# Fitting an antibody to a charged helical surface

How can a binder cover exposed leucines and isoleucines while accommodating the acids and lysines among them? That was the problem posed to an antibody Fv by a patch of helices and loops on the HAD hydrolase-like protein of *Clostridioides difficile*. All structures and binding outcomes here were predicted by computation, and none was measured.

Target: MKTYKFIFFDADDTLFDFKKSESHAFKKLLSEFDLEFNFENYIESYRNISDKLWLDLEKNIITLNELKLLRFELFANKISLDVDSETLSKMYLNFLGECTFLITGAIDILPYLKKKYTIAIITNGISAVQKKRLENSRSQKV

Starting antibody: VH: EVQLVESGGGLVQPGKSLKLSCEASGFAFRNYAMHWVRQAPGRGLESVAYISSDGSDIKYADAVKGRFTVSRDNAKNLLFLQMNILKSEDTAMYYCARGFAVLNYWGQGTMVTVSS VL: DIQMTQSPSSLPASLGDRVTINCQASQDKKIIVNWYQQKPGKAPKLLIYYTDILKDGVPSRFSGSGSGRDSSFTISSLESEDIGSYYCQQINYRPHTFGPGTKLEIK

The two are predicted to dock like this:
Amino acid sequence: MKTYKFIFFDADDTLFDFKKSESHAFKKLLSEFDLEFNFENYIESYRNISDKLWLDLEKNIITLNELKLLRFELFANKISLDVDSETLSKMYLNFLGECTFLITGAIDILPYLKKKYTIAIITNGISAVQKKRLENSRSQKV
Amino acid sequence: EVQLVESGGGLVQPGKSLKLSCEASGFAFRNYAMHWVRQAPGRGLESVAYISSDGSDIKYADAVKGRFTVSRDNAKNLLFLQMNILKSEDTAMYYCARGFAVLNYWGQGTMVTVSS
Amino acid sequence: DIQMTQSPSSLPASLGDRVTINCQASQDKKIIVNWYQQKPGKAPKLLIYYTDILKDGVPSRFSGSGSGRDSSFTISSLESEDIGSYYCQQINYRPHTFGPGTKLEIK
Repeated sequence: MKTYKFIFFDADDTLFDFKKSESHAFKKLLSEFDLEFNFENYIESYRNISDKLWLDLEKNIITLNELKLLRFELFANKISLDVDSETLSKMYLNFLGECTFLITGAIDILPYLKKKYTIAIITNGISAVQKKRLENSRSQKV
Repeated sequence: EVQLVESGGGLVQPGKSLKLSCEASGFAFRNYAMHWVRQAPGRGLESVAYISSDGSDIKYADAVKGRFTVSRDNAKNLLFLQMNILKSEDTAMYYCARGFAVLNYWGQGTMVTVSS
Repeated sequence: DIQMTQSPSSLPASLGDRVTINCQASQDKKIIVNWYQQKPGKAPKLLIYYTDILKDGVPSRFSGSGSGRDSSFTISSLESEDIGSYYCQQINYRPHTFGPGTKLEIK
């Protein structure tokens, strides 16, 4: 494990409910283009594309940087949305970082980890999104 | 509507230089990666060059590496291809195309003929 | 650069035929491909991307598949407007290289 100034776990599956965050962020993304009415079909199409890309990444067929570019390029073309993938990716990641759906019990274990380790989070996600999610989670704690 | 218009083609002697332009309109050009693709008369399509949206990531085909330079002016919505040390095998229709991997919009091309 | 092959190079076929065009990387590499149609004197037109995703507005008689270093493109029932040249392009090794093309003609 590596030590950082920020707290970094495998946040997508360990600290946060990624599927809730994905659904929320994607719904907000679609609403920016007045497409929220067909959310269920669009999220299904997006997830099919995303799952295919992550499998290809695991097989070393594409790189992470290629996945980031392809994800929204393929989706936008699939649904005939004439918006560039860089814009869609930035918007989606911004909305994803606003999500703070914690997995039950994760908050209880953090005080012990802080005492033993300064910071030890490893993530497959994009670092800008993880930083924003950590900031939002701290502000929502009571 | 998305439009791509290539220009700057023509007849040129071997060893000389030529600069192609592609003018983009109808979309946010600065946010899209671009390709140059060529096609020799009666032949297939051949990749020439790739440039990322901000110009920081550039790739060339082996056949043109060291001789051609791709660039862009995002303020003017222009894509360029500087072709130096032209050879007869560079004779082709040159297309610009929009995208990273999904090339769904192409220009109509500009013809470059390299002949003595 | 990845070398791509296509077979056949020329394909005469009858209306209503099932047509299959194959594309292969020369190296033992897994490829992801796009398929393009080109009419004489026109720019290429994207039909299929990321191996099997049909571009919006493209008829459902067109399909793609792939495994390993191979990909195939199929027209389930050939129509007269399908005459032209067809190109694969691999998109996961840079630069993204094209196959040499297949000329589809009506008998």

H: and L: mark the antibody's heavy and light chains, and unprefixed residues belong to the target. Numbering is sequential along each chain.

## CDR-H3 and its neighbours

Variant H:A101->R/L:K55->L gave a gain in predicted affinity. In CDR-H3, the arginine kept alanine's backbone hydrogen bond to E73, added a salt bridge to E66 and lay against L70. In CDR-L2, the leucine met N77, whereas the lysine had no steady partner. Either substitution could have helped, and both entered the current lead.

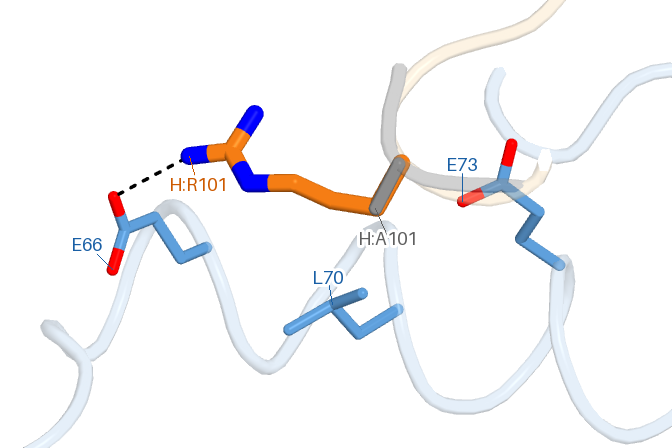
H:A101->R beside E66, L70 and E73, with the old side chain gray, the new one orange and target residues blue. Here and below, any dashes link polar atoms that lie close in one sampled model; the discussion ignores those that don't recur across predictions.

The predicted consequence of H:N31->K/H:G99->R/H:V102->R was greatly weakened binding. In the current lead, H:N31 of CDR-H1 hydrogen-bonded to D84, H:G99 grazed E73, and H:V102 rested against E73 and N77. The mutant could not be placed reliably, so crowding of CDR-H3 by two arginines was only a possibility.

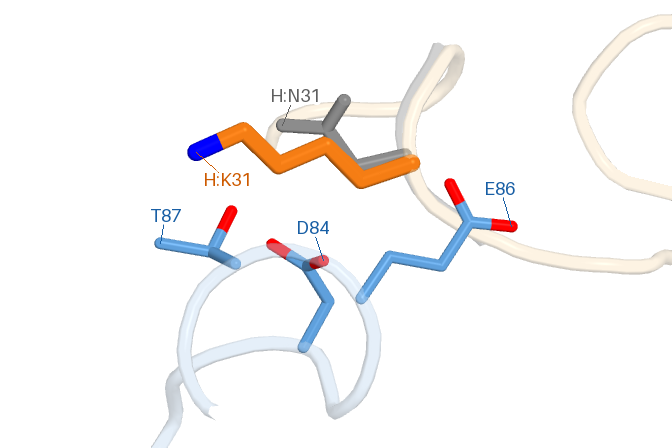
H:N31->K overlaid on the earlier pose, near D84, E86 and T87.

When introduced into the current lead, H:V102->L/L:Y49->W severely impaired modelled binding. The framework residue L:Y49 had hydrogen-bonded to the backbone of L74 and K78 and, like H:V102, touched N77. No dependable pose emerged, but enlarging both side chains may have overfilled the space beside this helix.

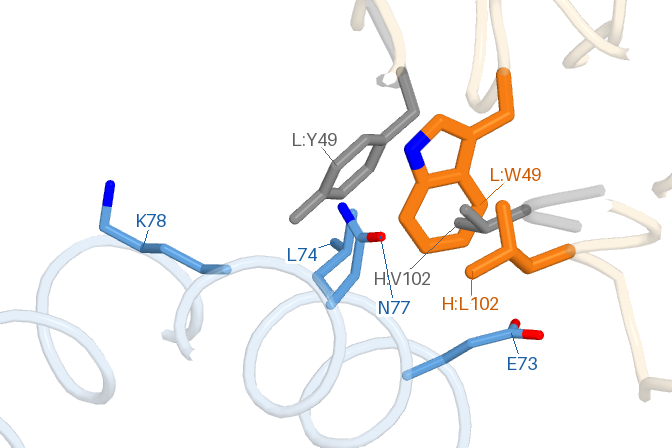
L:Y49->W and H:V102->L with E73, L74, N77 and K78.

## CDR-L2 and the heavy-chain loops

Computed against the current lead, H:R98->N/H:G99->N/L:D52->F was strongly negative for binding. It removed the charges behind two salt bridges, H:R98 to D82 and L:D52 to K52. That loss plausibly contributed, although the new contacts remained uncertain.

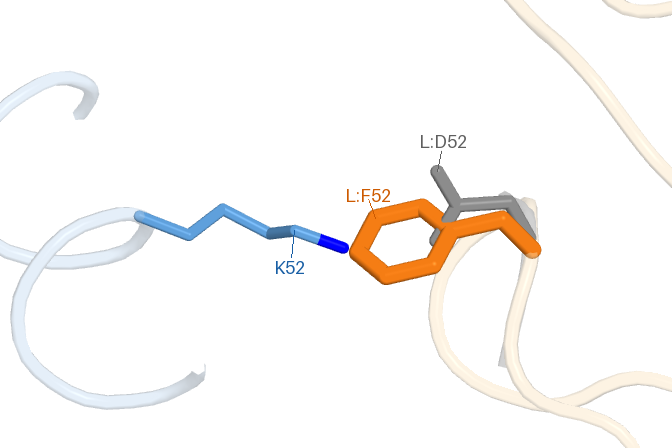
L:D52->F overlaid on the earlier pose, beside K52.

For the H:S53->W/L:Y50->K mutant, predicted affinity declined steeply. H:S53 in CDR-H2 had hydrogen-bonded to E86, while L:Y50 in CDR-L2 lay across K52, L53 and L74 and hydrogen-bonded to D56. Lysine probably replaced that broad ring poorly and put a like charge near K52, but there was no trustworthy pose to check.

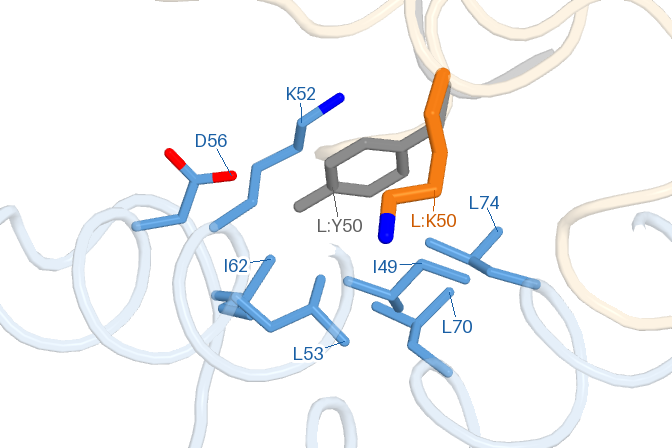
L:Y50->K overlaid on the earlier pose, among K52, L53, D56 and L74.

Variant H:F100->G/L:D52->W brought a large loss of predicted affinity. Glycine preserved the backbone bond to E73 but gave up the ring's packing against E66, L69 and L70. Tryptophan touched K52 without replacing the salt bridge, and L:K30 lost contact with I61. Both lost packing and lost charge pairing could have mattered.

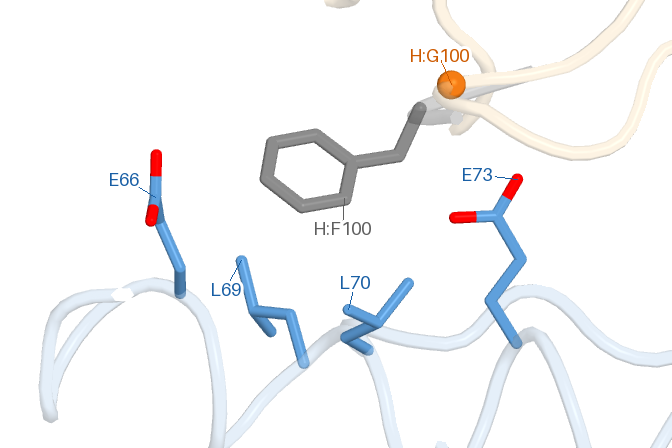
H:F100->G with E66, L69, L70 and E73.

## The E73 helix and flanking loops

The computed consequence of H:V102->N/H:N104->E/L:I32->P was much weaker binding. H:V102 had touched E73 and N77, H:N104 had hydrogen-bonded to N77, and L:I32 in CDR-L1 had leaned on I61. The mutant's placement was unresolved. Added polarity beside the helix or a proline-distorted loop might have been responsible.

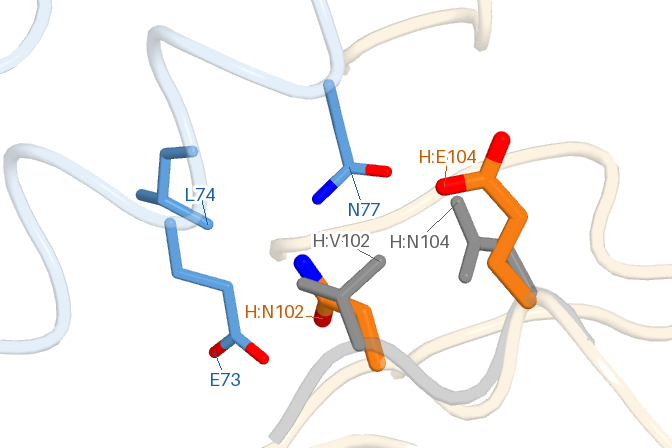
H:V102->N and H:N104->E overlaid on the earlier pose, near E73, L74 and N77.

Introducing H:R98->L/L:Y50->F sharply impaired predicted binding. Leucine lacked the charge that had paired with D82, and phenylalanine lacked the hydroxyl suited to D56. Both acids may have lost useful partners, but no reliable structure resulted and the two effects could not be separated.

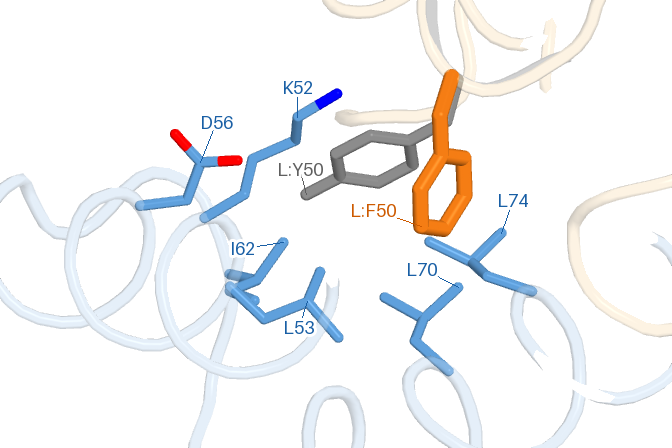
L:Y50->F overlaid on the earlier pose, among K52, L53, D56 and L74.

Compared with the current lead, H:Y32->K/H:S53->V/H:N104->G was strongly negative for computed binding. The original residues had hydrogen-bonded to the D84 backbone, E86 and N77, respectively, and H:Y32 in CDR-H1 had also packed against D84. Without a credible pose, the contacts could not show which loss mattered.

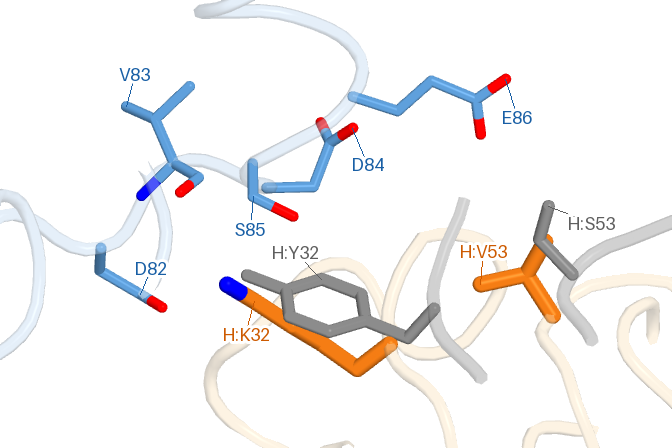
H:Y32->K and H:S53->V along the target stretch from D82 to E86.

For the H:Y32->F/H:F100->W/L:N92->R mutant, predicted affinity improved. H:F32 gave up tyrosine's hydrogen bond but packed against V83 as well as D84. H:W100 retained the phenylalanine's contacts and extended its packing to E73. In CDR-L3, L:R92 still touched I61 and added hydrogen bonds to the backbone of N60 and I61.

Elsewhere, L:L54 gained a backbone bond to K78, while H:S53, H:N104 and L:D56 lost hydrogen bonds. Broader packing and the new bonds may have outweighed those losses. All three substitutions joined the current lead.

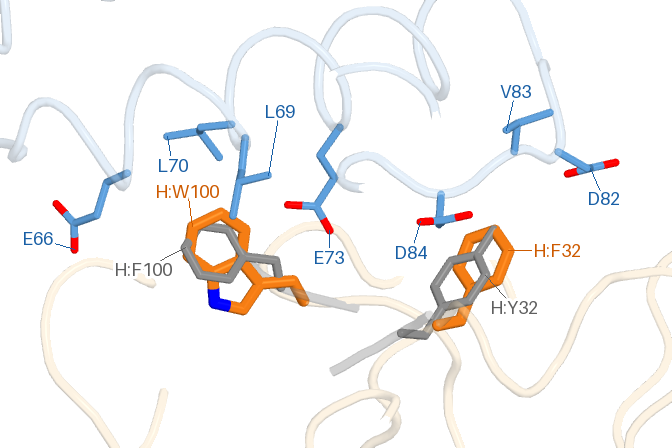
H:F100->W and H:Y32->F with E66, L69, L70, E73, V83 and D84.

## The light chain around L74

Variant H:Y105->G/L:Y49->R showed a large loss of predicted affinity. H:Y105 in CDR-H3 had hydrogen-bonded to D82, and L:Y49 had covered L74. The mutant had no convincing pose, but glycine may have loosened the loop, and arginine may have been a poor neighbour for leucine.

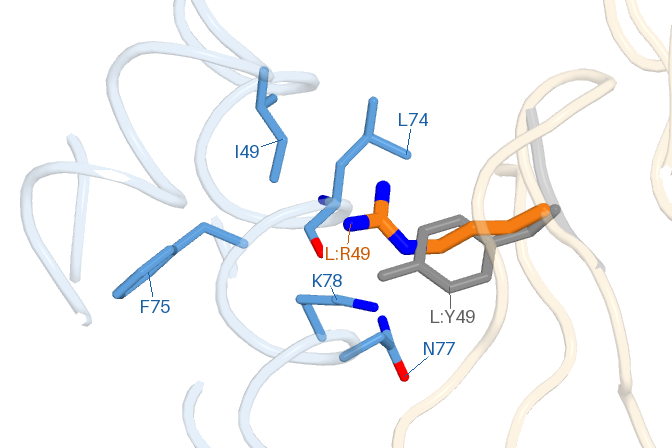
L:Y49->R overlaid on the earlier pose, near L74, N77 and K78.

The modelled consequence of H:F32->D/H:S53->Y/L:Y50->E was far weaker binding. H:S53 had only brushed E86, whereas the rings of H:F32 and L:Y50 had rested on D84 and D56, respectively. Putting acids opposite acids probably traded packing for repulsion, though the new geometry was uncertain.

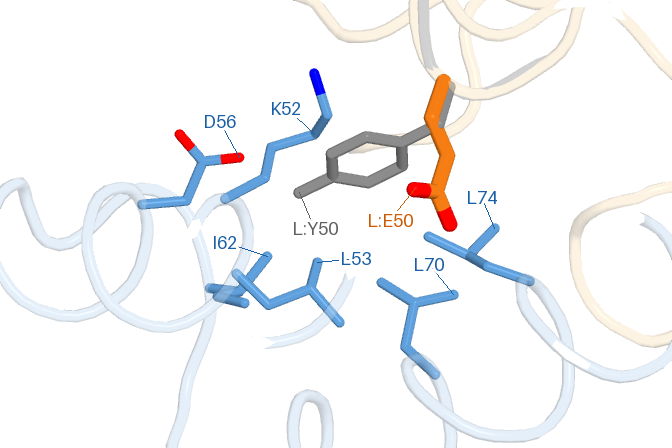
L:Y50->E overlaid on the earlier pose, among K52, L53, D56 and L74.

When introduced into the current lead, H:N31->K/L:Y49->I improved predicted binding. H:K31 stayed against D84 and added a salt bridge to E86. L:I49 lost tyrosine's hydrogen bonds but still covered L74, while L:I53, L:L55 and L:D56 made new contacts with K78. Unlike tryptophan or arginine, compact isoleucine may have let CDR-L2 settle closer.

Both substitutions were carried forward. Since H:N31->K had also appeared in an earlier failure, suspicion there fell on the accompanying arginines, although the background differed.

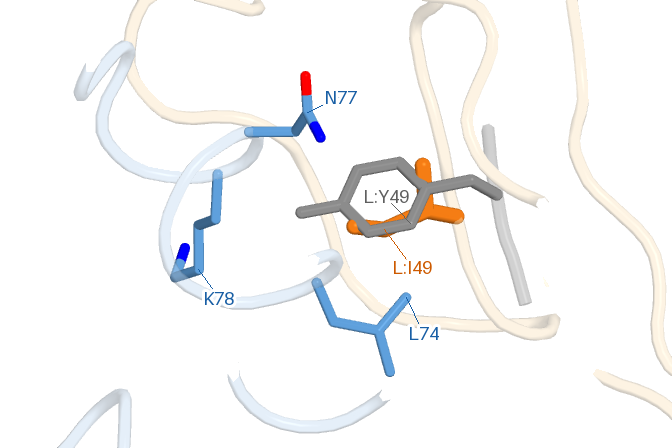
L:Y49->I with L74, N77 and K78.

Computed against the current lead, H:W100->N/L:I53->W was negative for binding. H:N100 kept only the backbone bond to E73. In CDR-L2, L:W53 still touched K52 and exchanged K78 for I49 and L74, while L:D52 lost its salt bridge. The new packing apparently did not repay these losses.

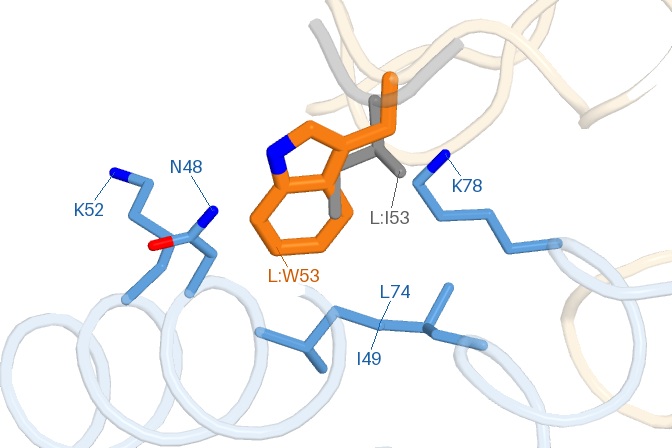
L:I53->W with I49, K52, L74 and K78.

## The whole interface

The best design combined H:N31->K/H:Y32->F/H:F100->W/H:A101->R with L:Y49->I/L:K55->L/L:N92->R. It was predicted to bind far better than the starting antibody, with a confidently modelled interface.

Final antibody: VH: EVQLVESGGGLVQPGKSLKLSCEASGFAFRKFAMHWVRQAPGRGLESVAYISSDGSDIKYADAVKGRFTVSRDNAKNLLFLQMNILKSEDTAMYYCARGWRVLNYWGQGTMVTVSS VL: DIQMTQSPSSLPASLGDRVTINCQASQDKKIIVNWYQQKPGKAPKLLIIYTDILLDGVPSRFSGSGSGRDSSFTISSLESEDIGSYYCQQIRYRPHTFGPGTKLEIK

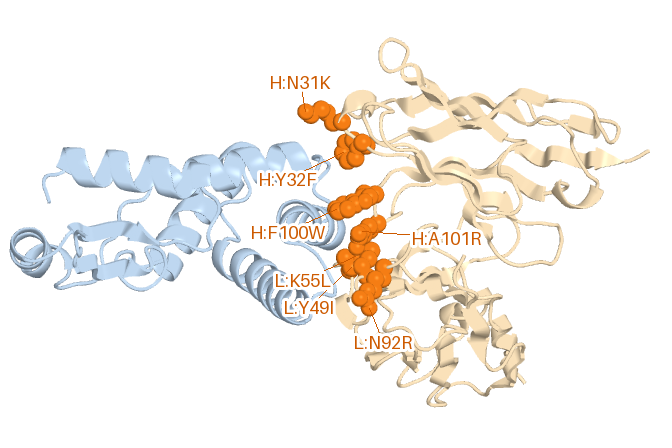
The final complex, with the target pale blue, the binder pale orange and side chains that differ from the start as orange spheres.

The predictions favored a large aromatic at H:100 over L69 and L70, valine at H:102, and CDR-H3 backbone bonds to E73. Around these, they favored complementary charges: H:K31 with E86, H:R98 with D82, H:R101 with E66, L:D52 with K52 and L:D56 with K78. Packing came from a ring at H:32, compact aliphatic residues at L:49 and L:55, and L:I32 and L:R92 against I61. Tyrosine at L:50 served both the leucines and D56.

The predictions argued against stripping the rings from H:32, H:100 or L:50, enlarging H:G99 or H:V102, neutralizing H:R98 or L:D52, and facing acids with acids. Because every mutant combined substitutions, each single-position preference remained an inference.